Client: The target is a methyltransferase domain-containing protein from Actinomycetes, possibly just one domain of it, and the binder is a 65-residue minibinder. The sequences are these.
Target: GGGPGERAADIGSGTGDELQALAAAVLPGGEAIGVEPNAGLRAEAARRATEAGSAATFVDGDAYALPFPDASVDVARCERVWQHLDHPERAAIEIARVLRSGGRVALIDTDWATAIIHPGDPEVLERLHRFWLSRFPNPLSGRRLTGQLTAAGLVVDDLGSQALIQDARAIDTIMTMSTDLALAEGVITEPERDNLVADLRAGASRGDFHFSVTMFGVLAHKP
Starting binder: SKIEEYKKALEELEEEYKEEKKKAAKKLKSSDGSDSSFLKRLFIEYAASGLQFQIQVAQIFLAMM

This is the structural model for those sequences.
């Protein structure tokens, strides 16, 4: 993370909650800046920072054109943005551009192909899996983070992955939403949707339910 | 409507996540000060609460509706 006197950037800062801790960490003398292309999210983030008494600020920009001079950023973080990028390799080069020598970046993202869902008809689950992957420009993002940072000239200092295991509440949120979308798109039939949801609920009630996905994190620095 | 039901479910998850995030932060402080890796700290937060993943995925699906 950041320390006193440092400039920290959060790429794709959203509503800004994660940046507030970093803003506190860089004082005195530093600054924490969220880069967010969505004006509504920037406005909400600014309101939340003011309410919390945080020094975090928010600027327009995106991962392909960061609003910072070359070698001007000490610490960058980017969480759950990479999966939405058509050209993540270009974003990695842009991060490398803005980092100073010795500057650090943390990338965190999901690898959607690692999703495991049980129980259910395997053929229906396979169709849902493919449908879900098709909704992201970069569904295998998590596994590719280290290679993309290395190709941009950064040195990987630490890497990790963690399965995020979901409880049965995911049935009534993620699974019902996902199967409703798949039904509307003609990927599954109404009986297939109904049977899968029933299978998941019955599995959960007998203790035979699993839903997980793997999140990846990489720390790297600019030499 | 189903969209309104999903929005309500998302709001309830968000409130629960705020509480789980507080618990995870407290746990990290009490574990030890030698745990300095940013990624390790971050994964402890996520592993302590699967709700952040559910919230983000629900938001993605709602945007598609």
């Amino acid at each position: 993370g950041g320390g006193p006197g440092e400039r920290a950037a959060d790429i794709g800062s959203g509503t800004g909650d994660e940046l507030q801790a970093l803003a506190a960490a860089v004082l005195p003398g530093g600054e924490a800046i969220g880069v967010e292309p969505n004006a509504g999210l920037r406005a909400e983030a600014a309101r939340r920072a003011t309410e919390a008494g945080s020094a975090a600020t928010f600027v327009d920009g995106d991962a392909y054109a960061l609003p910072f001079p070359d070698a001007s950023v000490d610490v960058a973080r980017c969480e759950r943005v990479w999966q939405h990028l058509d050209h993540p390799e270009r974003a990695a080069i842009e991060i490398a551009r803005v980092l100073r020598s010795g500057g650090r970046v943390a990338l965190i993202d999901t690898d959607w192909a690692t999703a495991i869902i049980h129980p259910g008809d395997p053929e229906v689950l396979e169709r849902l899996h493919r449908f879900w992957l098709s909704r992201f420009p970069n569904p295998l993002s998590g596994r590719r983070l280290t290679g993309q940072l290395t190709a941009a000239g950064l040195v990987v200092d630490d890497l990790g992955s963690q399965a995020l295991i979901q409880d049965a509440r995911a049935i009534d949120t993620i699974m019902t939403m996902s199967t409703d979308l798949a039904l509307a798109e003609g990927v599954i039939t109404e009986p297939e949707r109904d049977n899968l949801v029933a299978d998941l609920r019955a599995g959960a009630s007998r203790g035979d339910f699993h839903f997980s996905v793997t999140m990846f994190g990489v720390l790297a620095h600019k030499p | 409507s189903k969209i309104e039901e999903y929005k309500k479910a998302l709001e309830e998850l968000e409130e629960e996540y705020k509480e789980e995030k507080k618990k995870a932060a407290k746990k990290l402080k009490s574990s030890d000060g030698s745990d300095s890796s940013f990624l390790k700290r971050l994964f402890i937060e996520y592993a302590a609460s699967g709700l952040q993943f559910q919230i983000q995925v629900a938001q993605i699906f709602l945007a598609m509706m």
How does the starting design sit?

Consultant: It lays two helices on the target. In helix 1, K2 and E16 form salt bridges with the target's D180 and R169, and Y6 packs on T176 and M177. Helix 2 carries most of the greasy contact: F43 lies on target strand residues 160-162, 215 and 216, F53 reaches W112, and F61 reaches W132. All of this is computed, structures and outcomes alike; no binder discussed here has been made or tested.

Client: The first trial is L51→Q. L51 is in helix 2 and packs on the target's R169. Does the edit confer improved recognition of the target?

Consultant: No, predicted recognition worsens, and the template stays as it is. Q51 has no placement worth trusting. The likely loss is greasy surface, since glutamine is polar where leucine is not.

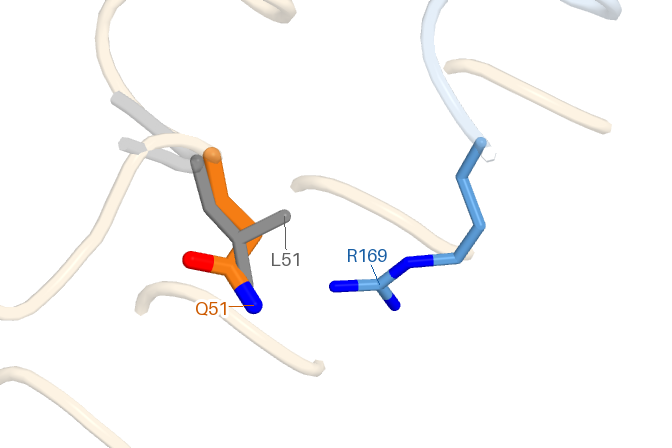
L51→Q in close-up, with the old side chain gray, the new one orange and the target's R169 blue. The close-ups each come from a single predicted structure, whose polar contacts are dashed; the discussion ignores those that don't recur across predictions.

Client: Next, A58→R on that same template. A58 is a small helix 2 residue packing on the target's M177. Does the edit reduce the binder's predicted affinity?

Consultant: Yes, it reduces it, so A58 stays. The model can't settle where R58 goes. Arginine is long and charged, which probably suits a neighbor as greasy as M177 poorly.

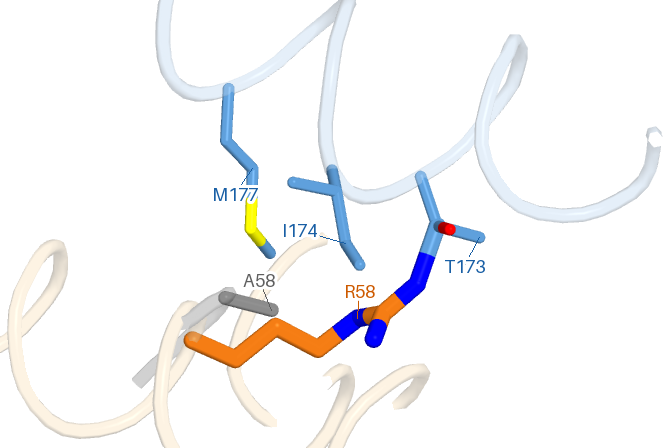
A58→R in close-up, with the target's T173, I174 and M177.

Client: Then a pair, E20→K/F43→Q. E20, in helix 1, has no steady target contact, while F43 packs on the target's G160, S161, Q162, M215 and F216. Does the variant show enhanced predicted affinity over the template?

Consultant: No, diminished, and neither edit is kept. Neither new side chain is placed with confidence. Losing the F43 ring may well matter, but the edits came together, so the blame can't be assigned.

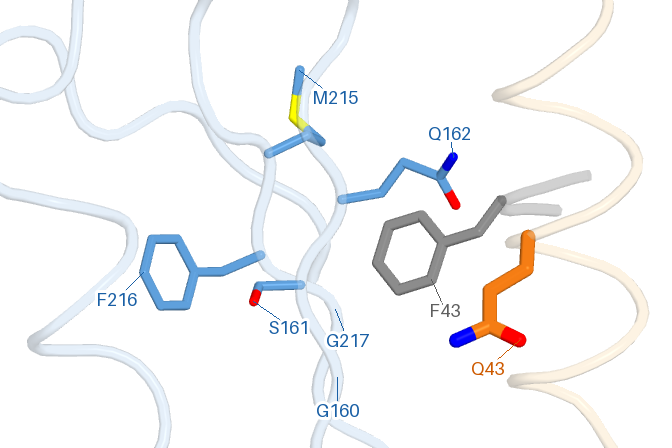
F43→Q in close-up, with the target's G160, S161, Q162, M215, F216 and G217.

Client: How is predicted binding affected by L39→Q? L39, in helix 2, packs on the target's D158, L159, G217 and V218.

Consultant: Negatively, and L39 stays. Q39 finds no dependable position. A polar amide is probably a poor replacement for leucine beside L159 and V218.

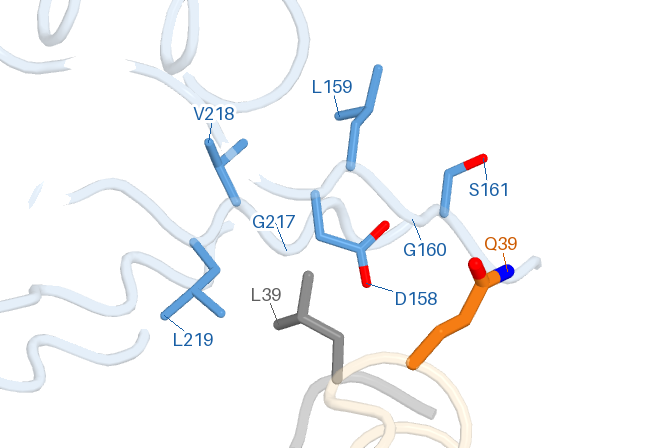
L39→Q in close-up, with the target's D158, L159, G160, S161, G217, V218 and L219.

Client: Back to position 43, alone this time: F43→M, with the phenylalanine still on its five target residues. Does it confer improved recognition?

Consultant: No; predicted recognition is about unchanged, and the template keeps F43. M43 packs only on the target's F216, but Y46 gains a hydrogen bond to R80 and packing on L164. Methionine is still greasy, which may be why the change is tolerated.

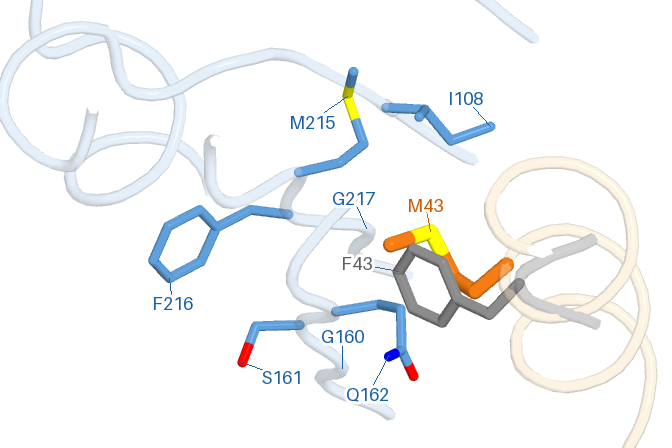
F43→M in close-up, with the target's I108, G160, S161, Q162, M215, F216 and G217.

Client: Another pair, F38→V/G50→A. F38, near the start of helix 2, packs on the target's A106; G50, further along, makes only slight contact with I165 and Q166. Does the pair reduce predicted affinity?

Consultant: No, it raises it, and the pair becomes the new template. V38 now packs on the target's D158, L159, G217 and V218, and its backbone hydrogen-bonds to D158. A50's backbone does the same with Q166. L39 shifts from D158 to G160, while L13 and S37 lose their contacts. Alanine favors a helix more than glycine does, which may help, but the two edits can't be credited separately.

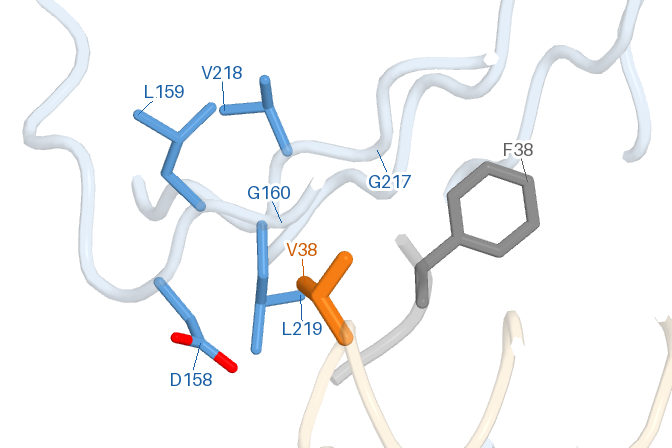
F38→V in close-up, the old binder laid onto the new pose, with the target's D158, L159, G160, G217, V218 and L219.

Client: On the new template, Q54→E. Q54, in helix 2, hydrogen-bonds to the target's Q166 and T173 and packs on A170 and I174. Does this variant show enhanced predicted affinity?

Consultant: No, diminished, so Q54 stays. E54 keeps T173, A170 and I174 but loses the bond to Q166. Trading a neutral amide for a negative charge is the likely cause.

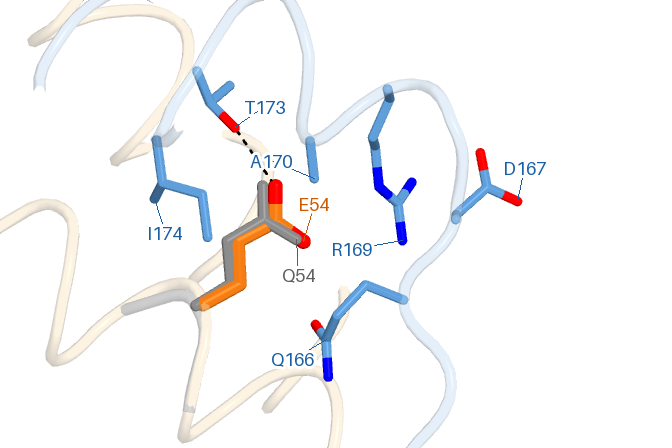
Q54→E in close-up, with the target's Q166, D167, R169, A170, T173 and I174.

Client: L39→Q again, now that L39 packs on the target's G160 instead. How is predicted binding affected?

Consultant: Positively this time, and Q39 joins the template. Its side chain hydrogen-bonds to the backbone of the target's S161, though V38 gives up V218. The same edit did worse before V38 and A50 were in place, so its value seems to depend on its surroundings.

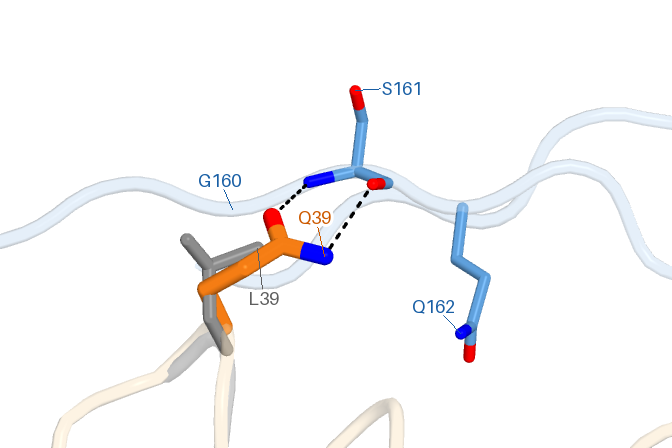
L39→Q on the later template, with the target's G160, S161 and Q162.

Client: Position 58 again, with A58→M. The alanine still touches only the target's M177. Does the edit confer improved recognition?

Consultant: Yes, predicted recognition improves, and M58 is carried forward. It packs on both T173 and M177 of the target. Y6 also reaches T173 and L62 reaches M177, while I60 loses H84. A longer side chain without a charge seems to suit this spot, where arginine did not.

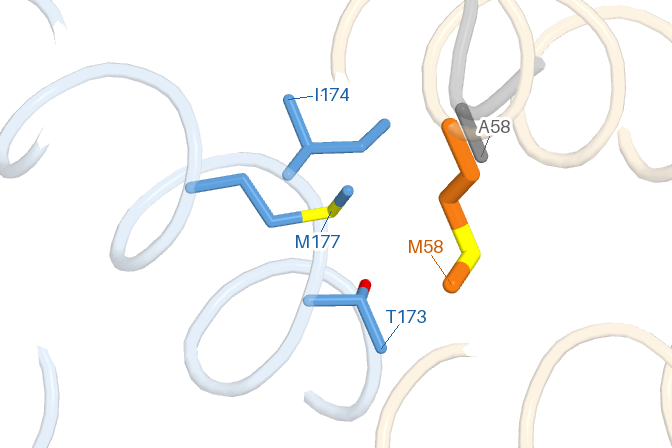
A58→M in close-up, with the target's T173, I174 and M177.

Client: A50→F next. A50's backbone hydrogen-bonds to the target's Q166. Does the edit reduce predicted affinity?

Consultant: Yes, and by a large margin; A50 stays. F50 has no reliable pose. The likeliest reason is size: a large ring replaces a single methyl group.

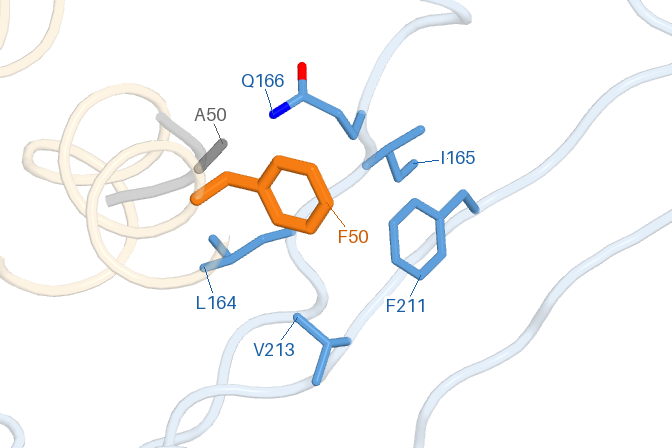
A50→F in close-up, with the target's L164, I165, Q166, F211 and V213.

Client: Then Y46→R. Y46, in helix 2, packs on the target's Q162 and L164, and its side chain hydrogen-bonds to the backbone of I165. Does the variant show enhanced predicted affinity over the template?

Consultant: Yes, enhanced, and R46 enters the template. Yet R46 itself keeps only the packing on Q162. Elsewhere, A50 gains L164, F53 gains I174 and Y17 hydrogen-bonds to the target's E18, while Y6 loses T173. The contacts at position 46 don't explain the gain.

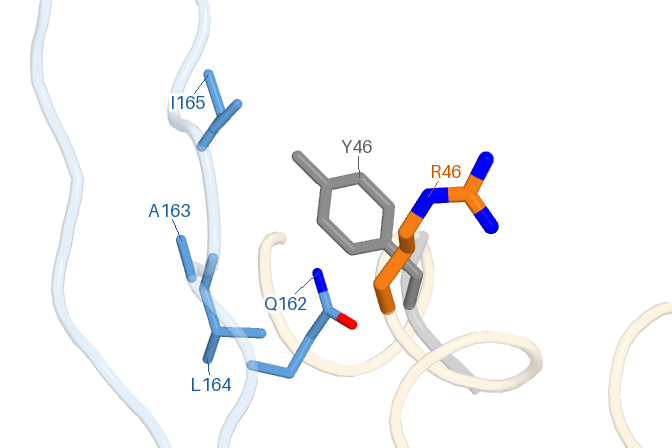
Y46→R in close-up, with the target's Q162, A163, L164 and I165.

Client: How is predicted binding affected by F53→E? F53, in helix 2, packs on the target's W112, Q166, I174, F211 and V213.

Consultant: It isn't, really, and the template keeps F53. E53 forms a salt bridge with the target's R80, hydrogen-bonds to T110 and packs on T110 and W112. Those charged and polar contacts may offset the greasy ones given up.

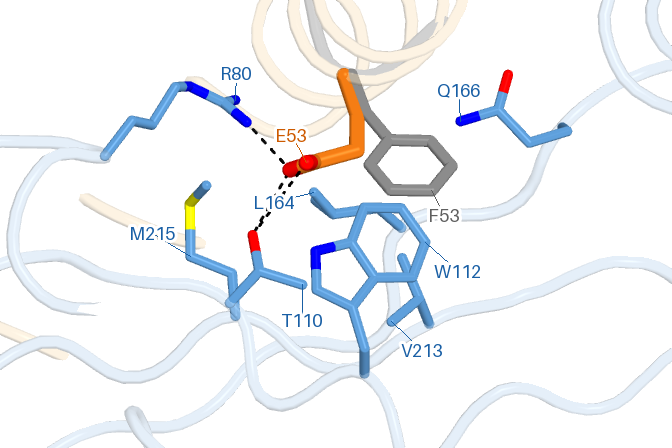
F53→E in close-up, with the target's R80, T110, W112, L164, Q166, V213 and M215.

Client: L62→F, near the end of helix 2, where L62 packs on the target's M177. Does it confer improved recognition?

Consultant: No; predicted recognition is about the same, and L62 stays. F62 packs on M177 too, but M65 lets go of it. One greasy residue replaces another, so a small effect is unsurprising.

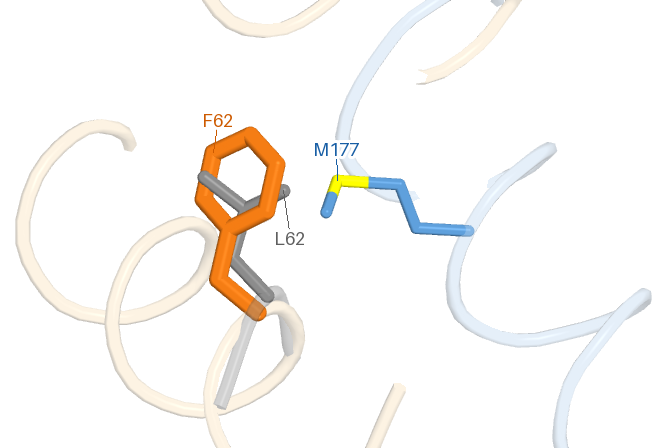
L62→F in close-up, with the target's M177.

Client: A pair, S37→D/F43→H. S37, in the loop before helix 2, only brushes the target's D158, and F43 now does little more than graze Q162. Does the pair reduce predicted affinity?

Consultant: No, it leaves it about as is, and the template doesn't change. H43 gains a hydrogen bond to Q162, while D37 puts a second negative charge near D158. The two may cancel, but the pair can't show that.

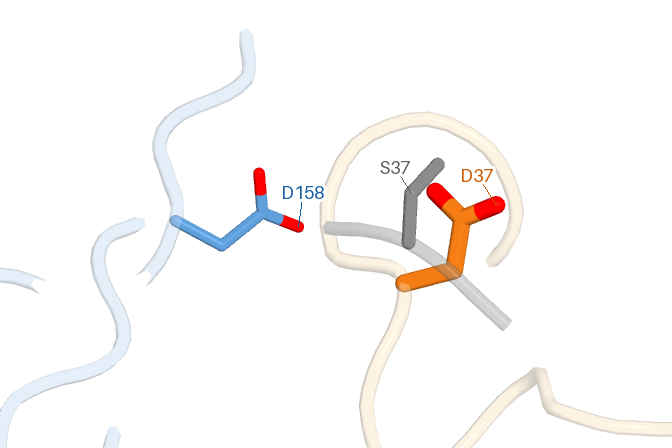
S37→D in close-up, with the target's D158.

Client: And F61→Y? F61, in helix 2, packs on the target's W132, M177, S178 and L181. Does the variant show enhanced predicted affinity?

Consultant: No, comparable, and F61 stays. Y61 keeps all four contacts and adds I174. The aromatic ring is retained, which probably explains the small effect.

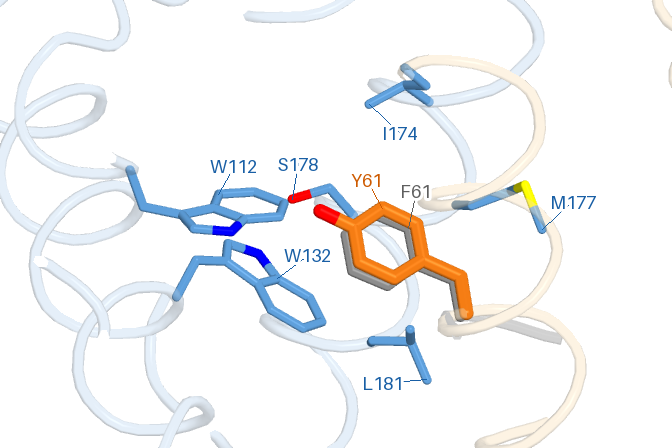
F61→Y in close-up, with the target's W112, W132, I174, M177, S178 and L181.

Client: Which design is the overall best, then?

Consultant: The template as it stands after Y46→R. It differs from the start by F38→V, L39→Q, Y46→R, G50→A and A58→M, and is predicted to be far better than the start, with a confident interface.
Best design: SKIEEYKKALEELEEEYKEEKKKAAKKLKSSDGSDSSVQKRLFIERAASALQFQIQVMQIFLAMM

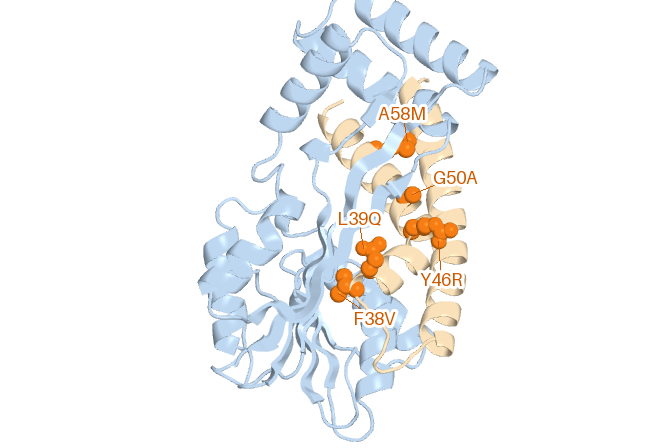
The whole complex, target pale blue and binder pale orange, with the side chains that differ from the start as orange spheres.

Client: What does this target want from a binder?

Consultant: The predictions favor a mostly greasy helix 2, with polar groups at a few chosen points. F53, V57, F61 and M64 cover the target's W112, I174, W132 and L181. Position 61 accepts either aromatic tried, and 53 tolerates glutamate, which finds R80. Position 58 favors a long, uncharged side chain against T173 and M177; arginine did worse there, though on an earlier template.

Position 50 should stay small: alanine came in with a gain shared with V38, and phenylalanine was costly. Position 54 favors neutral glutamine over glutamate. Position 39 favors glutamine only with V38 and A50 present, and 46 favors arginine over tyrosine for reasons that remain unclear. Position 43 looks forgiving, since methionine changed little; glutamine and histidine were tried there only in pairs. In helix 1, K2 and E16 pair with the target's D180 and R169, but neither was varied, so their importance is an inference.

What to avoid is bulk at 50, a negative charge at 54 and, on the evidence of the starting design, a polar residue at 51.